Variants of a nanobody against Gemmatimonadota LolA

The starting design is a 117-residue nanobody (VHH) modelled against LolA, the outer membrane lipoprotein carrier protein, from Gemmatimonadota. It sits against the target's strands and adjoining loops, using all three CDRs and part of its framework. The structures are computed rather than measured, so every effect on binding is a prediction.

Target sequence: MTNMPRCSARTIAMVAMVAMALPADAPLSAQSVADAEAAYARVVKSWSTTRTLQANFDQTITNPILGRTVASRGVFVQERPNRVSITFTEPAGDRIVGDGKSLWVYLPSSTPGQVLKLPADADGAIVADLLGQLLDAPRRTFTITGGEHQSIDGRSTRRVQLVPKSPSAVPFSKAVLWLDDTASRPVRVQVLDQQGVDRTITLTSWVPDAVLPKDAFTFVTPKGVKVSTKLPGSR

Starting nanobody: EVQLVESGGGLVQPGRSLTLSCAASGFILGFTIVGWYRQAPGKQRELVAAIYGGSTEYADSVKGRFTISRDNAKNSIYLQMNSLRPEDTALYYCAAVNLYLGSRLLWGQGTQVTVSS

Structure prediction before any mutation:
Amino acid sequence: MTNMPRCSARTIAMVAMVAMALPADAPLSAQSVADAEAAYARVVKSWSTTRTLQANFDQTITNPILGRTVASRGVFVQERPNRVSITFTEPAGDRIVGDGKSLWVYLPSSTPGQVLKLPADADGAIVADLLGQLLDAPRRTFTITGGEHQSIDGRSTRRVQLVPKSPSAVPFSKAVLWLDDTASRPVRVQVLDQQGVDRTITLTSWVPDAVLPKDAFTFVTPKGVKVSTKLPGSR
Amino acid sequence: EVQLVESGGGLVQPGRSLTLSCAASGFILGFTIVGWYRQAPGKQRELVAAIYGGSTEYADSVKGRFTISRDNAKNSIYLQMNSLRPEDTALYYCAAVNLYLGSRLLWGQGTQVTVSS
Repeated sequence: MTNMPRCSARTIAMVAMVAMALPADAPLSAQSVADAEAAYARVVKSWSTTRTLQANFDQTITNPILGRTVASRGVFVQERPNRVSITFTEPAGDRIVGDGKSLWVYLPSSTPGQVLKLPADADGAIVADLLGQLLDAPRRTFTITGGEHQSIDGRSTRRVQLVPKSPSAVPFSKAVLWLDDTASRPVRVQVLDQQGVDRTITLTSWVPDAVLPKDAFTFVTPKGVKVSTKLPGSR
Repeated sequence: EVQLVESGGGLVQPGRSLTLSCAASGFILGFTIVGWYRQAPGKQRELVAAIYGGSTEYADSVKGRFTISRDNAKNSIYLQMNSLRPEDTALYYCAAVNLYLGSRLLWGQGTQVTVSS
């Protein structure tokens, strides 16, 4: 399936001399970067034509203030450009919904009886649009390195590191993507923000263009739950 | 407009108790990881205690003596410090960071605790 069927003995000499002239002088790290760039471009292209996504995830957040890891898991659903729904199965009952106008943050596991309603472009944009920040950014936003292979849960992946060229371009200082070698999808994403918080997300399923329920991005405030906005003076 | 304000510091004798408070304004503490840090003169800032999602964490040097708690209705956290020792003397800071909304690390100004005879 993958092959170079075009190499005859004379064609091999011409192709090999061209290939040997170009890659023979390149250091191994330069070849690895080219592989990283190609893998990233492939996944960006696939993402650009995707309308909806459903993905199961495992997430860890390591906070340097605490020095420990907080784990969660659930189902991530997105309809581009601006609707997202995260339903946590661990901790059960927690939910984050961007309905296109507002971002609803409902964390009964830590703050029972209250839901936070924010403008869609509020401080929570990173969790609501992580894939967009990584895959919809202009190509020149990042310096791309890496290119190493790594197996994750039996999937062959290529590790790609993204470093923003400008600290203001995205809300993180570094990202690492583990991209499936054959399917055009991420398998794992690690984001280090400018405060040193490490967010690592393993996407345990990936269903592009999934058919979604009509109410997938509707948050209905449960009875007895109070809606809170930012405190007075914070807008 | 977004801030953390510590209070309750002071001068106390060894073996006595003190309660620190940290009140948040401009955001809701229940949606953050929040904790207490301290810095003694000439020392690095160190974690004392943290709380999130009902879970707590303590530095080994304070386990069994200090208790962190959170009151979501008052948008505040507390540090109950029992059996105080001279080595607990430090400037105590409150800090907060979001987990699920973009990271925004916020520090208070600190409150001084001095433990001496």

Numbering is sequential along each chain and follows no antibody scheme. Residues belong to the nanobody unless marked as the target's. In CDR1, F31 rests on target V105, L107, T111 and L116, and the G30 backbone hydrogen-bonds to target S110 and T111. In CDR3, Y100 lies against target I61, F88, I96 and L107. Nanobody I33, L47 and A50 gather around target L66, while E57 forms a salt bridge with target R68. Each variant is built on and compared with the baseline, the best design so far.

1. Y52→F + Y100→K is predicted to be strongly damaging. In the baseline, Y52 of CDR2 touches target V70, and Y100 covers a hydrophobic patch. The variant cannot be placed reliably, so its contacts are unknown. Replacing an aromatic ring with a charge among nonpolar side chains seems costlier than removing the Y52 hydroxyl, although neither mutation is tested alone.

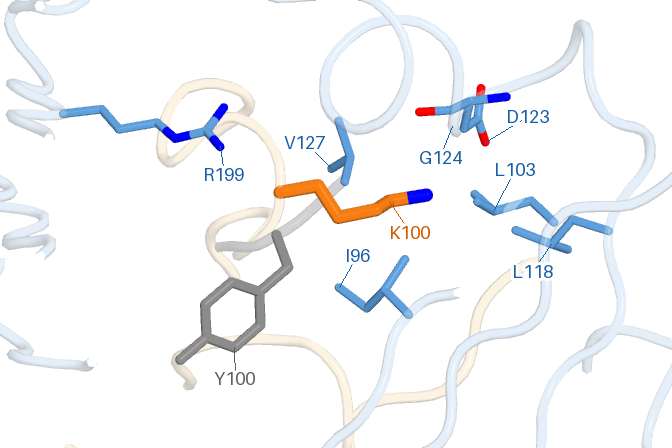
Y100→K near target I96, L103, V127 and R199, with the old side chain gray, the new one orange and target residues blue. Here and below, any dashes link polar atoms that lie close in one sampled model; some don't hold up in repeat predictions, and the text doesn't count them.

2. G26→F + L99→G is predicted to destabilize the complex greatly. G26 of CDR1 only grazes target L231 and S234, whereas L99 leans on target I61 and makes a backbone hydrogen bond to target R199. No dependable pose emerges for the variant. Glycine at 99 removes a hydrophobic side chain and may loosen CDR3, and phenylalanine may fit poorly at 26.

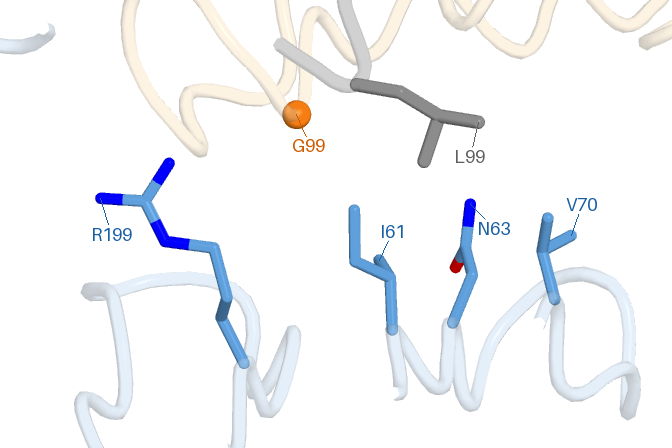
L99→G with target I61, N63, V70 and R199.

3. For Y52→F + L99→S + Y100→L, the predicted effect is damaging, though less so than for the preceding variants. The original residues cover target V70, I61 and the patch around target F88, and their replacements cannot be located with confidence. Leucine keeps position 100 nonpolar, which may explain the milder loss than with lysine, but L99→S blurs that comparison.

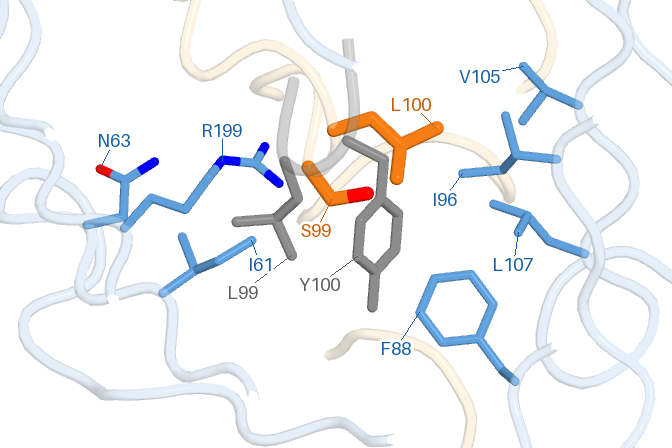
Y100→L and L99→S with target I61, F88, I96, L107 and R199.

4. F27→W + A50→V + R104→Q is predicted to be severely damaging. In the baseline, A50 sits against target L66, while F27 and R104 merely brush target L231 and D123, respectively. The variant has no convincing binding mode. A branched valine could crowd target L66, but the contacts do not identify the cause.

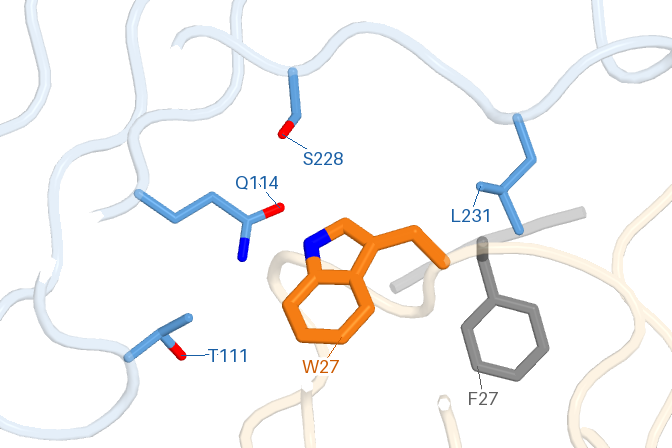
F27→W, with the variant laid onto the baseline pose, beside target T111, Q114, S228 and L231.

5. F31→L + V97→M is predicted to destabilize the complex. F31 spreads across the surface around target L107 and L116, and V97 of CDR3 lightly touches target N63 and V197. The new contacts are too uncertain to describe. Leucine plausibly covers less of that surface than a flat ring, and methionine may be too long for position 97. The starting design remains the baseline.

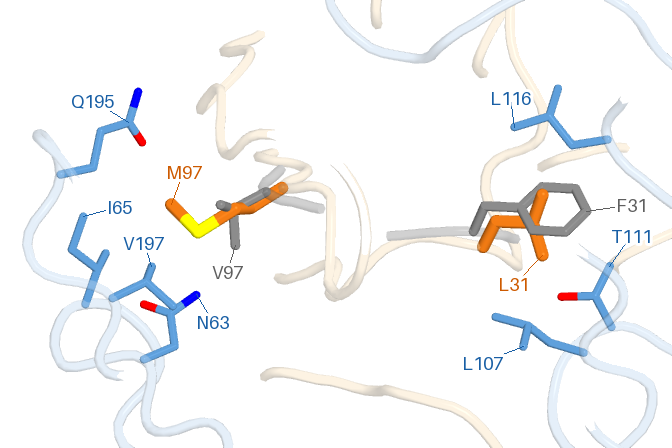
F31→L and V97→M with target N63, L107, T111, L116 and V197.

6. G102→R + L105→T is predicted to be strongly advantageous. G102 of CDR3 scarcely reaches target G124, but R102 lies along target D123 and P171 and forms a salt bridge with the aspartate. T105 retains leucine's contact with target I65 and hydrogen-bonds to target Q195, against which leucine only packs. CDR1 also gains contacts with target Q114 and P232. Both new polar pairings may contribute, and both mutations are carried forward.

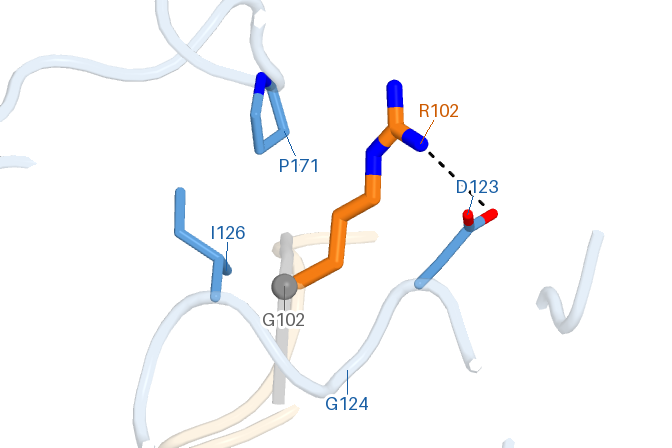
G102→R with target D123, G124, I126 and P171.

7. With G30→T + R104→Y, a large destabilization is predicted. In this baseline, R104 forms a salt bridge with target D123 and lies against target G233 and R235, while the G30 backbone bonds to target S110 and T111. The variant finds no reliable pose. Tyrosine cannot keep the salt bridge, and threonine may disturb a backbone shape that glycine permits.

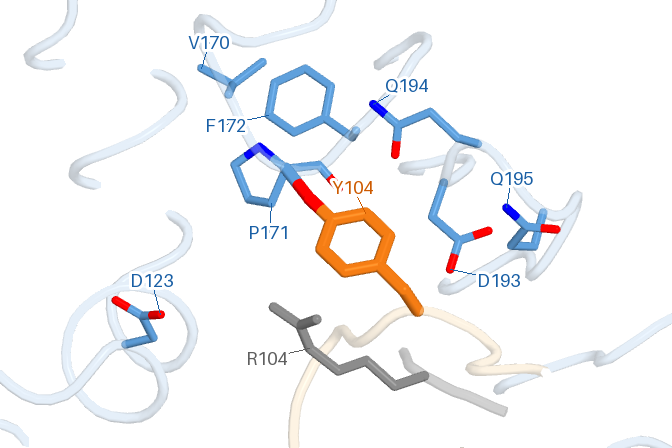
R104→Y with target D123, P171, F172, D193 and Q195.

8. V97→S + T105→I is predicted to stabilize the complex. V97 packs against target N63 and L66, which the smaller serine only skims. I105 stays on target I65 but gives up the hydrogen bond to target Q195. These contacts do not readily explain the gain, although isoleucine suits a nonpolar partner and serine may relieve crowding. The variant becomes the baseline.

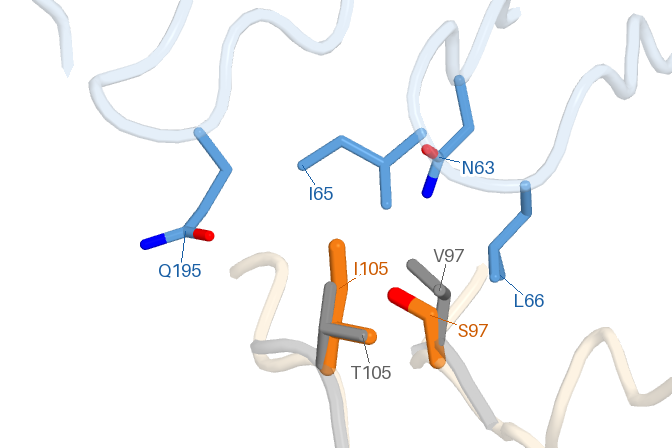
T105→I and V97→S with target N63, I65, L66 and Q195.

9. G26→E + R104→Y is predicted to be highly damaging. Position 26 remains at the fringe, near target K230. Y104 exchanges the salt bridge to target D123 for a hydrogen bond to the backbone of target P232 and packing against target G233. The nanobody shifts, gaining contacts with target Q114 but separating G30 from target S110 and F31 from target V105. The new contacts apparently fail to offset the disturbance of CDR1.

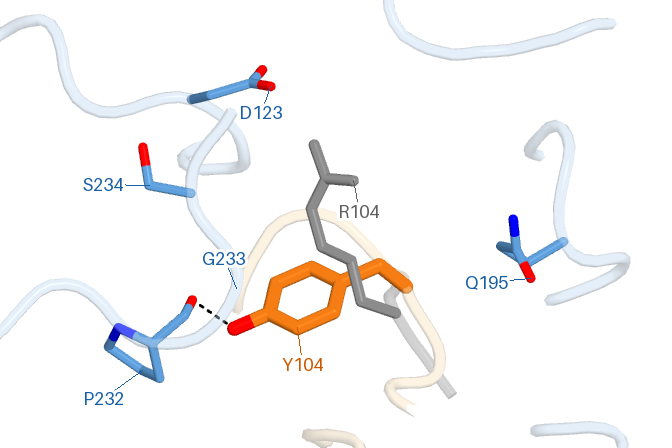
R104→Y with target D123, P232, G233 and S234.

10. F27→Y + F31→I + L106→Y is predicted to destabilize the complex sharply. Y27 keeps target P232 but loses target L231, and Y106 makes no consistent contact where leucine grazes target P232. F31 spans target V105, L107, T111 and Q114 to L116, whereas I31 hardly reaches target S110 and T111. The pose moves, and the G30 and G53 backbones lose their hydrogen bonds to target S110. Loss of the F31 ring is the likeliest cause.

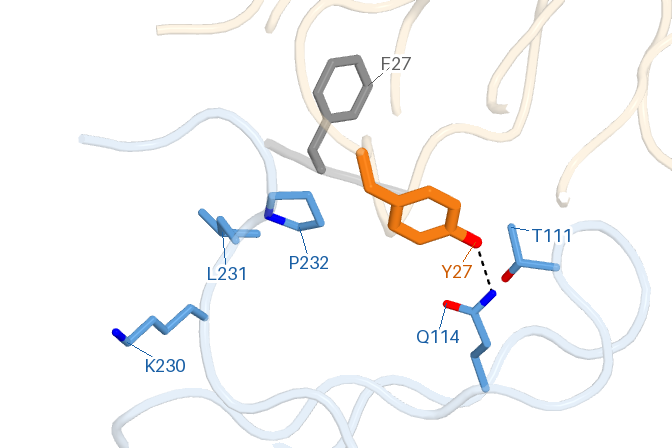
F27→Y with target Q114, K230, L231 and P232.

11. E57→N + R104→T + I105→T is predicted to be advantageous. In CDR2, N57 replaces the salt bridge to target R68 with hydrogen bonds to that residue and the backbone of target G67. The neighbouring T56 backbone also bonds to target R68. T104 gives up the salt bridge to target D123, suggesting that this pairing is dispensable, and T105 stays on target I65. The added hydrogen bonds may account for the gain. All three mutations enter the baseline.

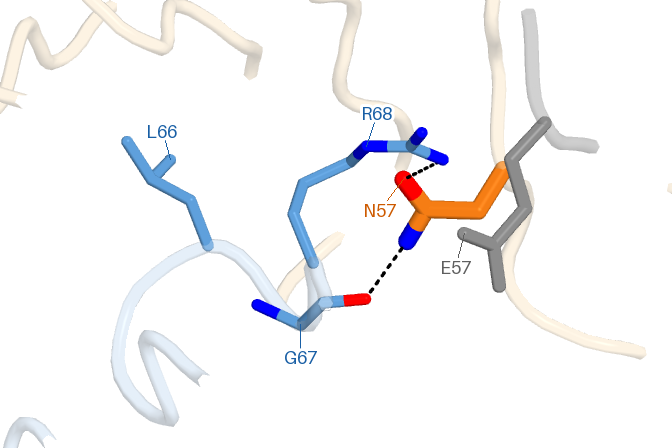
E57→N with target L66, G67 and R68.

12. For A50→L + S55→D + R102→K, the predicted effect is strongly damaging. D55 turns a faint contact with target R68 into a salt bridge, and K102 rests on target D123 as arginine does. However, L50 keeps only target L66 and loses target R68. I33 and T56 also lose their contacts with target R68, and L47 leaves target L66. Extra bulk at 50, or the pull of D55 on the target arginine, may disrupt this closely fitted region.

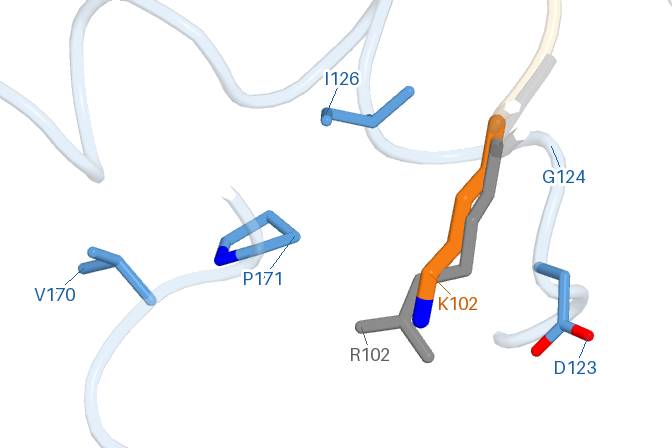
R102→K with target D123, G124, V170 and P171.

13. F31→P + T105→D is predicted to destabilize the complex severely. Proline reduces the broad footprint of F31 to glancing contacts with target L107 and T111, and G30 loses its hydrogen bond to target S110, although Y52 gains one. D105 still meets target I65, placing a charge against a nonpolar side chain. Either mutation could be costly.

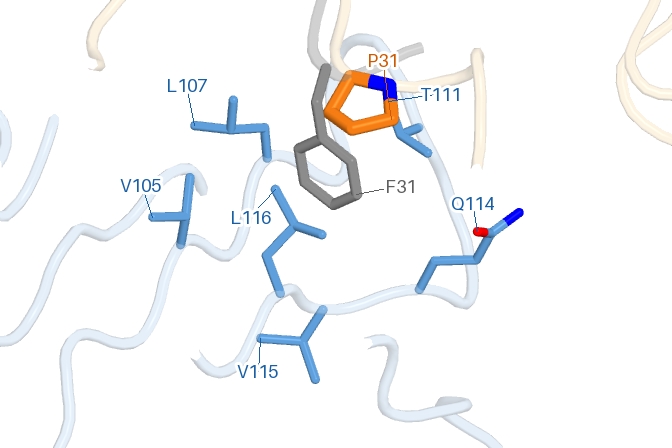
F31→P with target V105, L107, T111, Q114, V115 and L116.

14. Y100→Q + L101→Y is predicted to be very damaging. Q100 loses tyrosine's contacts with target I61 and F88 and only skirts target I96, L107 and nearby residues. Position 101 moves from target L118, G124 and L231 to target L116 and P232, and R102 leaves target D123. A smaller, polar side chain probably fills the hydrophobic patch poorly, while the larger Y101 may displace its CDR3 neighbours.

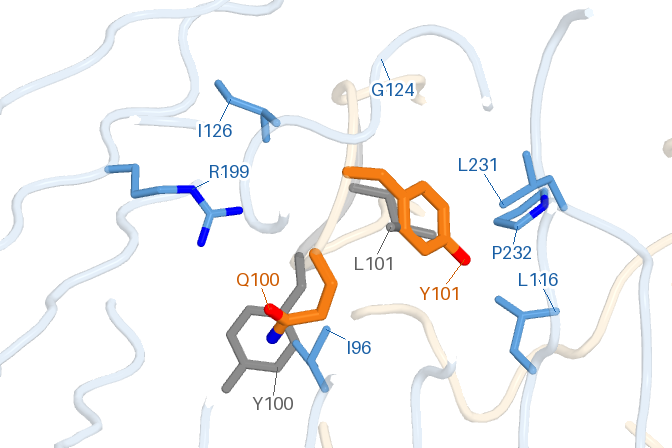
Y100→Q and L101→Y with target I96, L116, G124, L231 and P232.

The best design overall is variant 11, which differs from the start by E57→N + V97→S + G102→R + R104→T + L105→T. It is predicted to form a far more stable complex than the starting design, and its interface is modelled with confidence.

Final nanobody: EVQLVESGGGLVQPGRSLTLSCAASGFILGFTIVGWYRQAPGKQRELVAAIYGGSTNYADSVKGRFTISRDNAKNSIYLQMNSLRPEDTALYYCAASNLYLRSTTLWGQGTQVTVSS

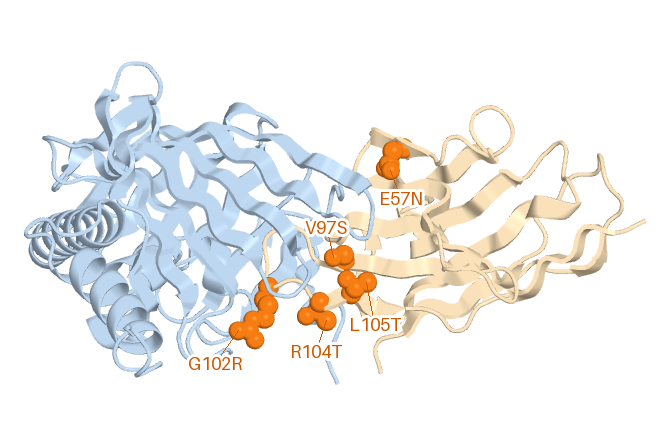
The whole final complex, with the target pale blue, the nanobody pale orange and side chains that differ from the start as orange spheres.

Against this target, the predictions favor aromatic side chains on two largely hydrophobic surfaces: F31 on target V105, L107 and L116, and Y100 on target I61, F88 and I96, flanked by L99 and L101. They also favor glycine at 30 beside target S110 and T111, and a small alanine at 50 against target L66. The preferred polar partners are asparagine at 57 for target G67 and R68, serine at 97 for target N63, and arginine at 102 near target D123. Position 105 accepts threonine or isoleucine against target I65, and position 104 does not need a charge.

The predictions disfavor variants that remove the ring at 31 or 100, shorten L99, enlarge G26, F27 or A50, or place tyrosine at 104 or aspartate at 105. Because every variant combines mutations, each of these preferences is an inference. A new salt bridge or hydrogen bond does not by itself signal a predicted gain, so it should be weighed against the surrounding contacts that are lost.